Let's begin with a phenylalanine, its aromatic ring carried on a loop just beyond a helical arginine. It belongs to our target, nitrogen regulation protein NR(II), a two-component sensor kinase from Enterobacteriaceae.

Here is the target: MATGTQPDAGQILNSLINSILLIDDNLAIHYANPAAQQLLAQSSRKLFGTPLPELLSYFSLNIELMQESLEAGQGFTDNEVTLVIDGRSHILSVTAQRMPDGMILLGDGSDG

And here is our starting minibinder, 90 residues long: MSEEERRRARARRIILAILEEFAEKAIELLREHGAEDLADEVEELLRQQVEDHKIADPENASEEEYLEFVEAVDSILESIFEKLEEALSQ

Structure prediction before any mutation:
């Protein structure tokens, strides 16, 4: 079944798309792509305006270190961010990139 | 102009860049798999998004206008995913 024309479409699509969150300098979410909406089990409308710290009461992401690294002109990556949704743990590799007046978070989950 | 309006204008520009990059990658993949008609459809979807952006005033977009833009982008992304799934399942 794994001939040259039959790689799993979901696997190919996942390799193209990380979860993407766009947050502003007040840590409010302004955009979550479909992969992020699926991971967080919430629509973009529900996520819009939600402060990231409200989500991070369930994440291990160190926001202060992330912000300090980006302000210093460095990249930020945390390969062991824990996300708990409905009592289930997921481990993510999170990369952050600075943008004007905010940042973009890219999530790459080996479990999911 | 409020800081909220400024933030939405920045977010809009970034979202469009993300959509363009994803759409360009999807088109490349579709053509590599011989799905030229689907790739043309993605190009048309991307062109339509650019025209819609030219209508909106990004500096003064209300929260409602911004959310409508985000929903339009989500719809376009969903359409692109469906075309990719159709082509890659051949």
């Amino acid at each position: 079944m794994a001939t040259g024309t039959q790689p799993d479409a979901g696997q190919i699509l996942n390799s193209l798309i990380n979860s993407i969150l766009l947050i502003d300098d007040n840590l409010a979410i302004h955009y979550a792509n479909p992969a992020a909406q699926q991971l967080l089990a919430q629509s973009s409308r529900k996520l819009f305006g939600t402060p990231l710290p409200e989500l991070l009461s369930y994440f291990s992401l160190n926001i202060e270190l992330m912000q300090e690294s980006l302000e210093a002109g460095q990249g930020f990556t945390d390969n062991e961010v824990t996300l708990v949704i409905d009592g289930r743990s997921h481990i993510l590799s999170v990369t952050a990139q600075r943008m004007p007046d905010g940042m973009i978070l890219l999530g790459d989950g080996s479990d999911g | 102009m409020s800081e909220e309006e400024r933030r939405r204008a920045r977010a809009r520009r970034i979202i469009l860049a993300i959509l363009e990059e994803f759409a360009e990658k999807a088109i490349e993949l579709l053509r590599e798999h011989g799905a030229e008609d689907l790739a043309d459809e993605v190009e048309e979807l991307l062109r339509q998004q650019v025209e819609d952006h030219k209508i909106a005033d990004p500096e003064n977009a209300s929260e409602e206008e911004y959310l409508e833009f985000v929903e339009a982008v989500d719809s376009i992304l969903e359409s692109i995913f469906e075309k990719l799934e159709e082509a890659l399942s051949q």

Every structure and binding effect we discuss is computed, and none is measured.

The binder's first helix lies across the target's Ile17, Ile20, Leu22 and Met99. Its third helix runs from the target's Phe48 and Arg45, past Tyr31 and Pro34, to Leu13. Substitutions are always in the binder, and each mutant is built on and compared with the best design so far, the incumbent.

## Mutant 1: L67P+V70N

On the third helix, Leu67 rests against the target's Phe48, and Val70 against its Tyr31. When L67P+V70N is introduced, the predicted complex is far weaker, and we keep the starting design. No reliable binding arrangement emerges. Proline probably disrupts the helix, while asparagine puts a polar group at a hydrophobic contact; either could be responsible.

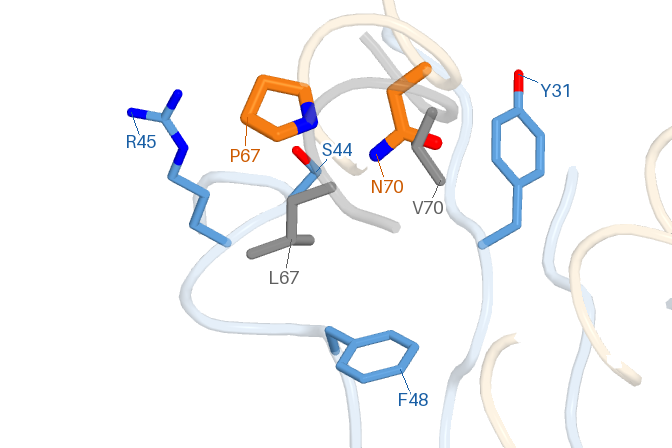
Here are L67P and V70N, old side chains gray and new ones orange, with the target's Tyr31, Ser44, Arg45 and Phe48 in blue. These views use one predicted model apiece and draw its polar contacts as dashes; only those that persist from model to model count as bonds in the text.

## Mutant 2: F22R+F81Y

Phe22 on the first helix and Phe81 on the third share the target's Ile17, and Phe81 also meets its Leu13. With F22R+F81Y in place, we expect about the same binding, so the incumbent stays. Arg22 hydrogen-bonds to the backbone of the target's Ser15 and touches its Leu16, which Tyr81 also reaches while keeping both old partners. Contacts come and go elsewhere, including a loss of Glu71's packing against the target's Arg45, and the changes may cancel.

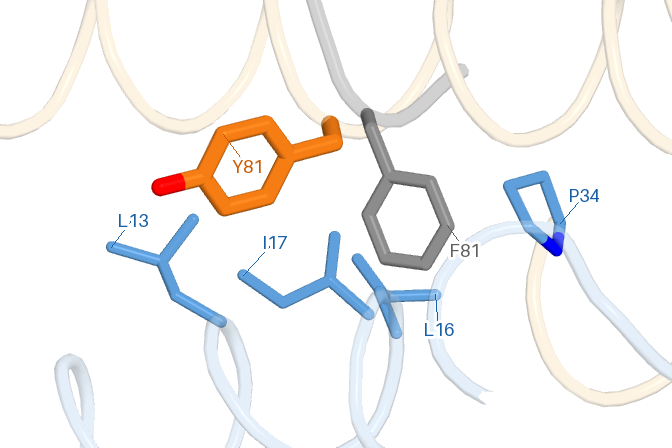
F81Y appears with the target's Leu13, Leu16, Ile17 and Pro34.

## Mutant 3: E68D+Q90E

Glu68, on the third helix, only grazes the target's Arg45, and the terminal Gln90 has no lasting partner. Against the incumbent, E68D+Q90E is predicted to leave binding essentially unchanged, and we set it aside. Asp68 forms a salt bridge with that arginine, but packing fades near the helix's end, perhaps offsetting it.

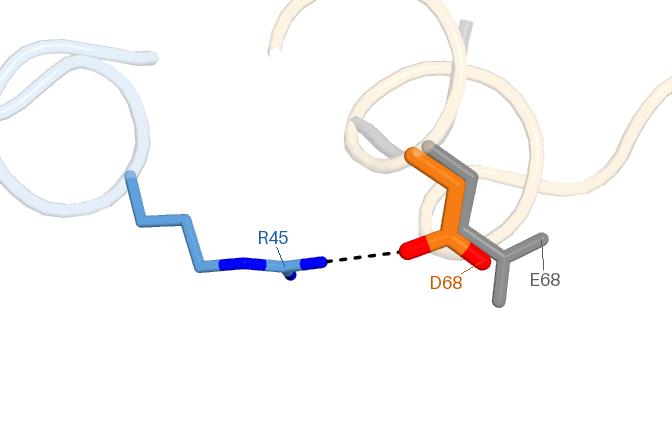
E68D is shown beside the target's Arg45.

## Mutant 4: L67K+L88I

Toward opposite ends of the third helix, Leu67 meets the target's Phe48 and Leu88 its Ile12. The model's verdict on L67K+L88I is severely impaired binding, so neither is kept. The binder finds no dependable placement. A charge beside the aromatic ring may be costly, although isoleucine also suits helices less well than leucine.

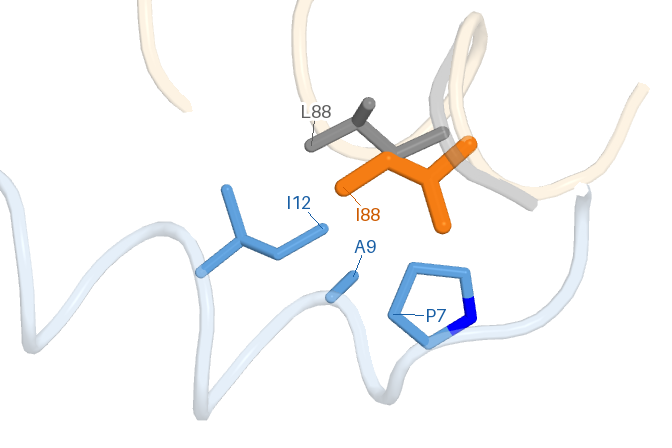
L88I, with the mutant laid onto the earlier design's pose, appears with the target's Pro7, Ala9 and Ile12.

## Mutant 5: A11V+E71W

Ala11, on the first helix, brushes the target's Leu22. Glu71, on the third, lies along the target's Arg45 and pairs with its charge. When we introduce A11V+E71W, the computed complex is weaker, and the incumbent stands. Val11 reaches the target's His30, but Trp71 hardly meets the arginine. The lost salt bridge is a likely cost, though valine may contribute.

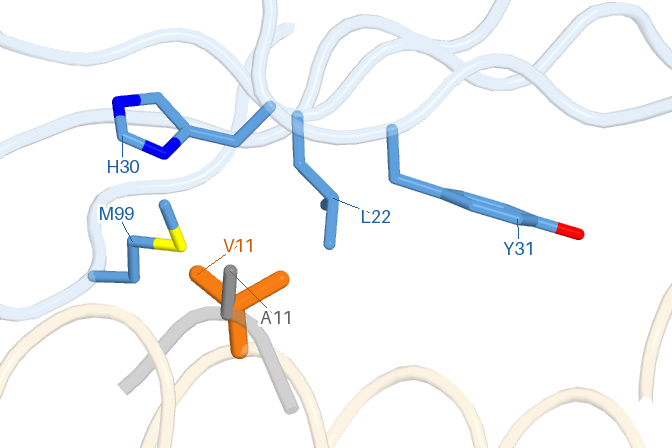
A11V is drawn with the target's Leu22, His30, Tyr31 and Met99.

## Mutant 6: H33Y+E78L

Neither His33, late in the first helix, nor Glu78, on the third, holds a steady contact. With H33Y+E78L in place, we expect better binding, and this becomes the incumbent. Tyr33 now meets the target's Ala9 and Leu78 its Pro34, although Leu88 leaves the target's Ile12. Both newcomers plausibly cover more nonpolar surface, and we cannot divide the credit.

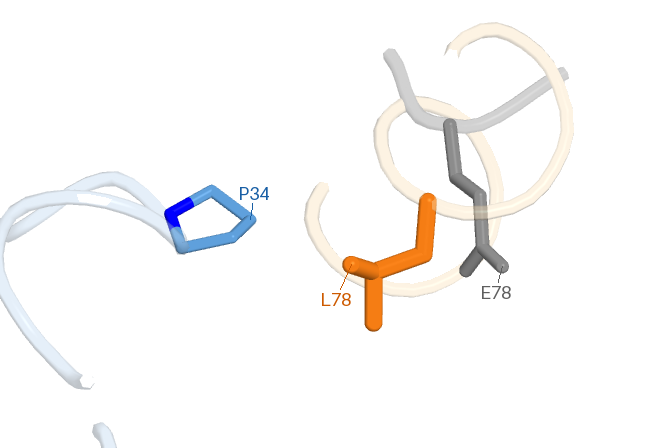
E78L is shown beside the target's Pro34.

## Mutant 7: R7K+L29V

In this incumbent's first helix, Arg7 lies against the target's His30 and Asp101, and Leu29 against its Ile12. R7K+L29V is predicted to make a better binder than the incumbent, so both go forward. Lys7 keeps the histidine contact and forms a salt bridge with the target's Asp24, while Val29 has no steady partner. The charge pair may explain the gain, but the substitutions are not tested separately.

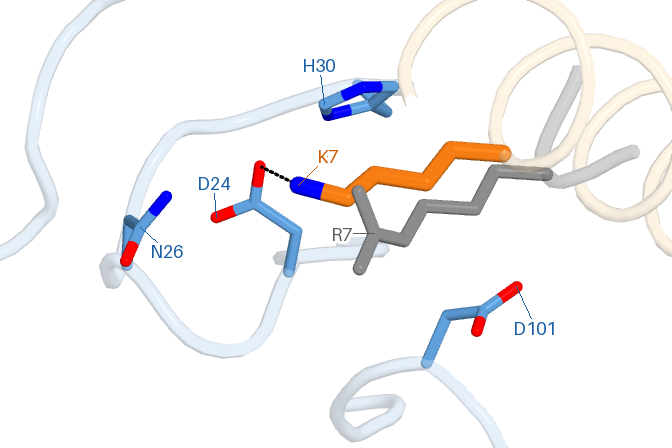
R7K appears with the target's Asp24, Asn26, His30 and Asp101.

## Mutant 8: L67F+L77N

On the third helix, Leu67 now touches the target's Arg45 and Phe48, and Leu77 its Pro34. For L67F+L77N, the model reports impaired binding, and we discard the mutant. Both new residues keep those partners, but Glu63 loses its packing against the target's Phe48, and Glu71 against the target's Arg45. Perhaps the bulkier ring displaces its neighbours.

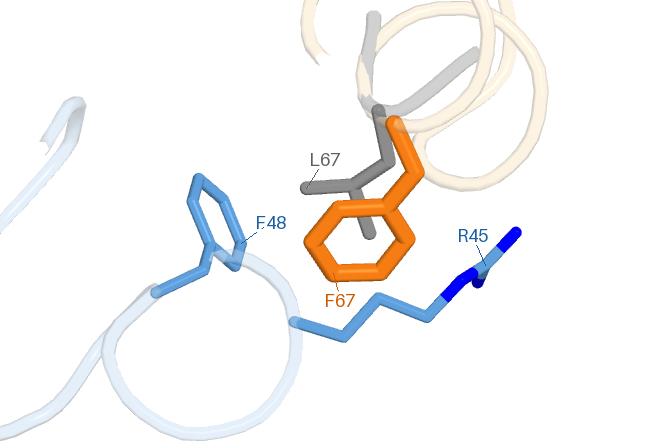
L67F is shown with the target's Arg45 and Phe48.

## Mutant 9: Q49A+E85K

Gln49, on the second helix, has no regular target contact, and Glu85, late in the third, skims the target's Leu13. When Q49A+E85K is introduced, the predicted complex is about as tight as before, and nothing carries forward. Ala49 stays uninvolved. Lys85 settles against that leucine, presumably through its hydrocarbon stem, to little apparent effect.

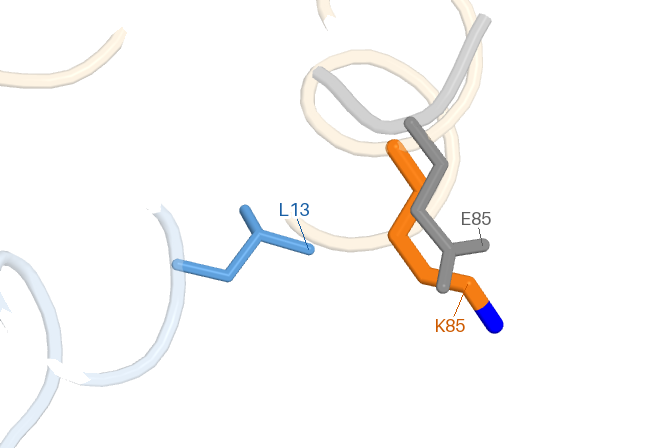
E85K appears beside the target's Leu13.

## Mutant 10: Y66V+F81Y

Tyr66, on the third helix, leans on the target's Phe48 and hydrogen-bonds to the backbone of its His30. Phe81 covers the target's Leu13 and Ile17. With Y66V+F81Y in place, we expect far worse binding and keep the incumbent. Val66 retains the ring contact but loses the hydrogen bond, and Tyr81 keeps only the isoleucine. Since F81Y seems tolerated in mutant 2, suspicion falls mainly on Y66V, though the backgrounds differ.

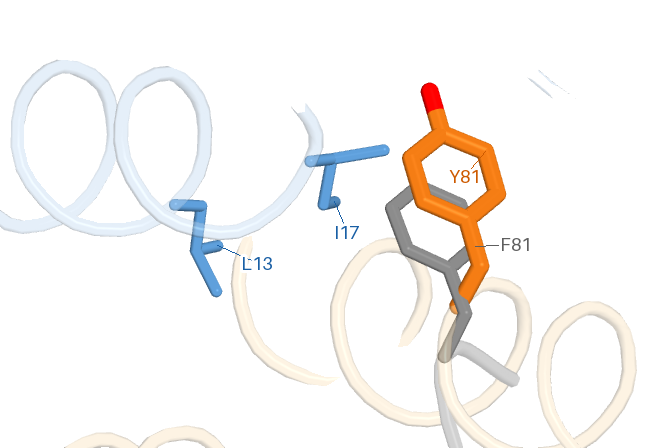
F81Y is drawn with the target's Leu13 and Ile17.

## Mutant 11: E71D+L78F

In the third helix again, Glu71 both packs and pairs with the target's Arg45, while Leu78 covers its Pro34. Against the incumbent, E71D+L78F is predicted to give a poorer binder, so we drop it. Asp71 keeps the salt bridge without the packing, and Phe78 stays on the proline. The shorter acid may fit less well, or the larger ring may sit awkwardly.

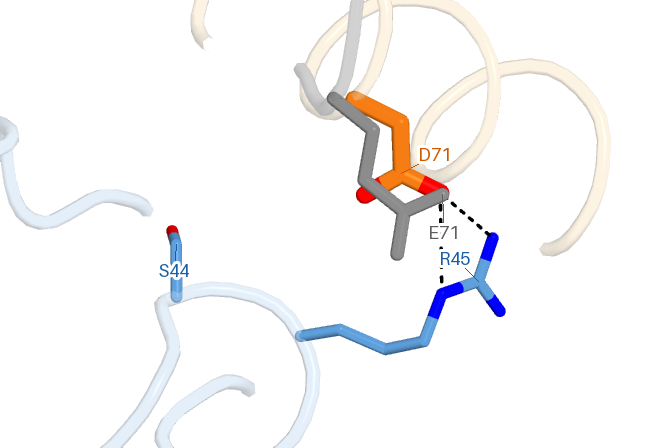
E71D appears with the target's Ser44 and Arg45.

## Mutant 12: I15V+L67Q

Ile15, on the first helix, touches the target's Tyr31, and Leu67 its Arg45 and Phe48. The model returns greatly impaired binding for I15V+L67Q, and the incumbent remains. There is no trustworthy complex to inspect. Trimming one hydrophobic contact while making another polar probably removes too much nonpolar packing.

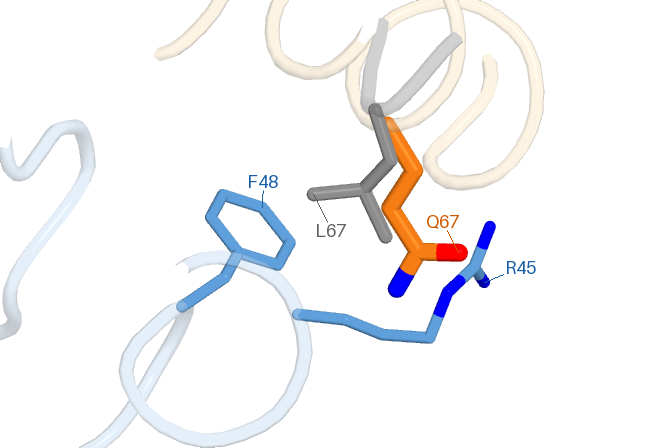
L67Q is shown with the target's Arg45 and Phe48.

## Mutant 13: E68G+D74S

Glu68 scarcely reaches the target's Arg45. Asp74, midway along the third helix, touches the target's Pro34 and hydrogen-bonds to its Gln37. When E68G+D74S is introduced, the modelled complex is far weaker, and we reject it. No convincing placement survives. Serine may be too short for that hydrogen bond, and glycine may loosen the helix.

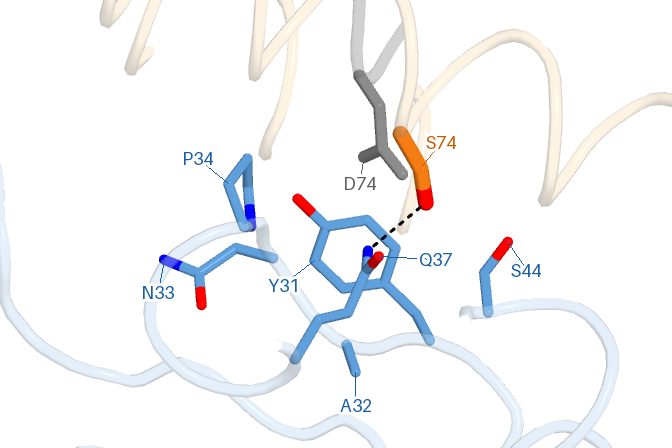
D74S appears with target residues including Tyr31, Pro34, Gln37 and Ser44.

## Mutant 14: R10V+L77N

Arg10, on the first helix, forms a salt bridge with the target's Asp101, and Leu77 rests on its Pro34. With R10V+L77N in place, we expect better binding, and we have a new incumbent. Val10 meets the target's Pro100, Asn77 keeps the old proline contact, and Asp74 regains a hydrogen bond to the target's Ser44. A compact nonpolar group may suit that proline-bearing loop, while asparagine may help the nearby polar contacts.

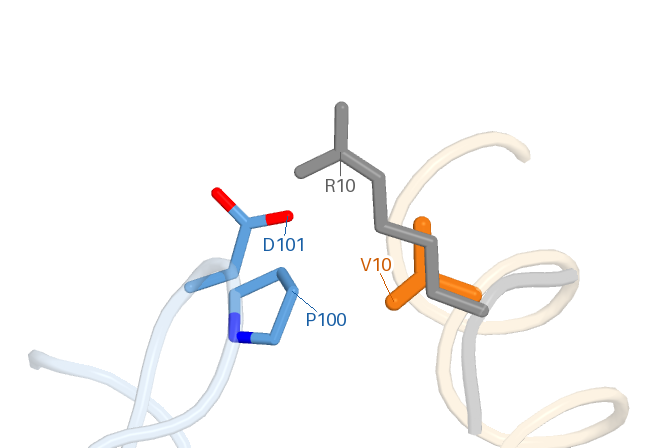
R10V is drawn with the target's Pro100 and Asp101.

## Mutant 15: D37E+L67F

Asp37, on the second helix, has no stable partner, while Leu67 still meets the target's Arg45 and Phe48. Against the incumbent, D37E+L67F is predicted to give a far poorer binder, and neither is retained. Glu37 remains uninvolved and Phe67 keeps both contacts, but the arginine loses its salt bridge to the binder's Glu64 and its packing with the binder's Glu71. Crowding by the ring again seems likely.

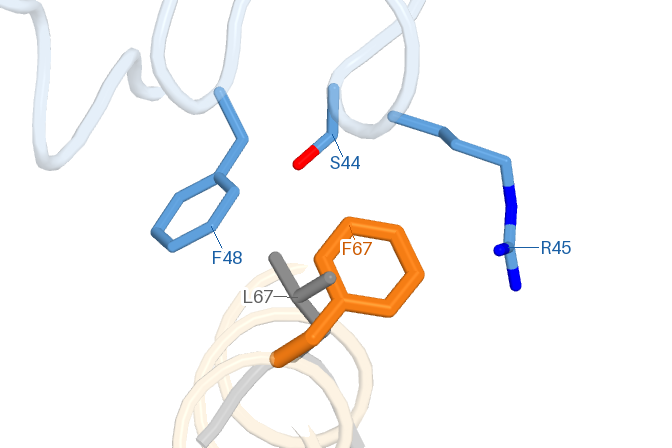
L67F appears with the target's Ser44, Arg45 and Phe48.

## Mutant 16: K25R+L67F

Lys25, on the first helix, just brushes the target's Leu16, and Leu67 lies against its Arg45 and Phe48. The model's answer for K25R+L67F is impaired binding, so the incumbent holds. Arg25 remains marginal and Phe67 keeps its partners, while the binder's Glu63 and Glu71 lose their packing. L67F now accompanies a predicted loss with three different companions, which suggests that the ring fits poorly here.

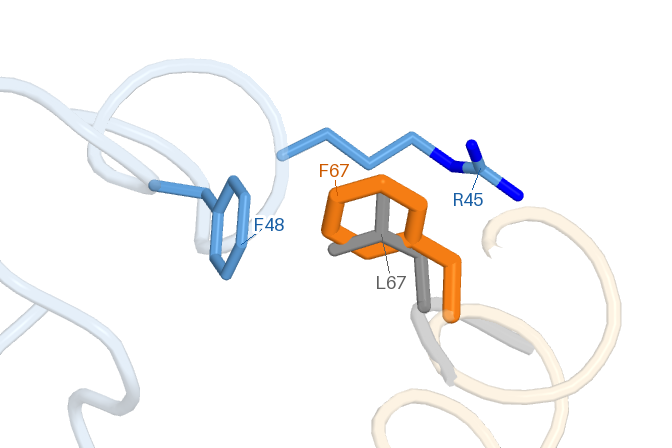
L67F is drawn beside the target's Arg45 and Phe48.

## What this target asks of a binder

The best design overall is mutant 14, carrying R7K+R10V+L29V+H33Y+L77N+E78L. It is predicted to bind far better than the start, with a confidently modelled interface.

Here is its sequence: MSEEERKRAVARRIILAILEEFAEKAIEVLREYGAEDLADEVEELLRQQVEDHKIADPENASEEEYLEFVEAVDSINLSIFEKLEEALSQ

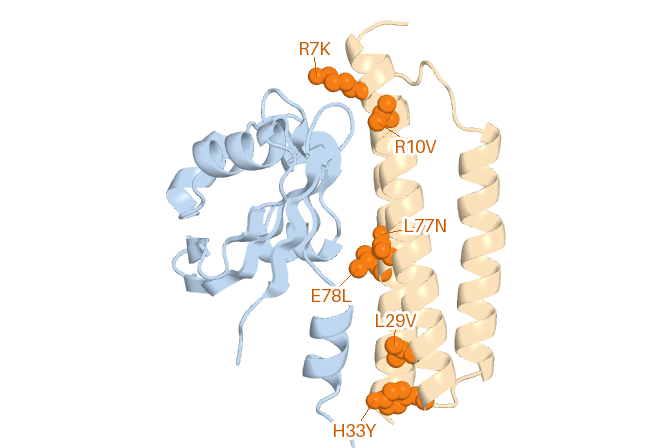
The whole final complex shows the target in pale blue and the binder in pale orange, with side chains that differ from the start as orange spheres.

The predictions favor a hydrophobic face spanning two helices. The binder's Ile14 and Ile18 cover the target's strands, Ile15 and Val70 meet the target's Tyr31, and Phe22, Phe81, Leu84 and Leu88 cover the patch around the target's Leu13 and Ile17. Beside the target's Phe48, the preference is for leucine at binder position 67 and a hydrogen-bonding tyrosine at 66.

Around that face, they favor Lys7 for the target's Asp24, Glu71 for its Arg45, and Asp74 for its Gln37 and Ser44. The target's prolines take nonpolar Val10 and Leu78, with polar Asn77 accepted alongside. These preferences come from paired substitutions, so individual credit is uncertain, especially for Tyr33, which shows no steady contact in the final complex.

Finally, the predictions argue against proline, polar, charged or bulky aromatic residues at binder position 67, and against shortening the side chains at 66, 71 and 74. They favor keeping that stretch of the third helix intact and adding contacts around it.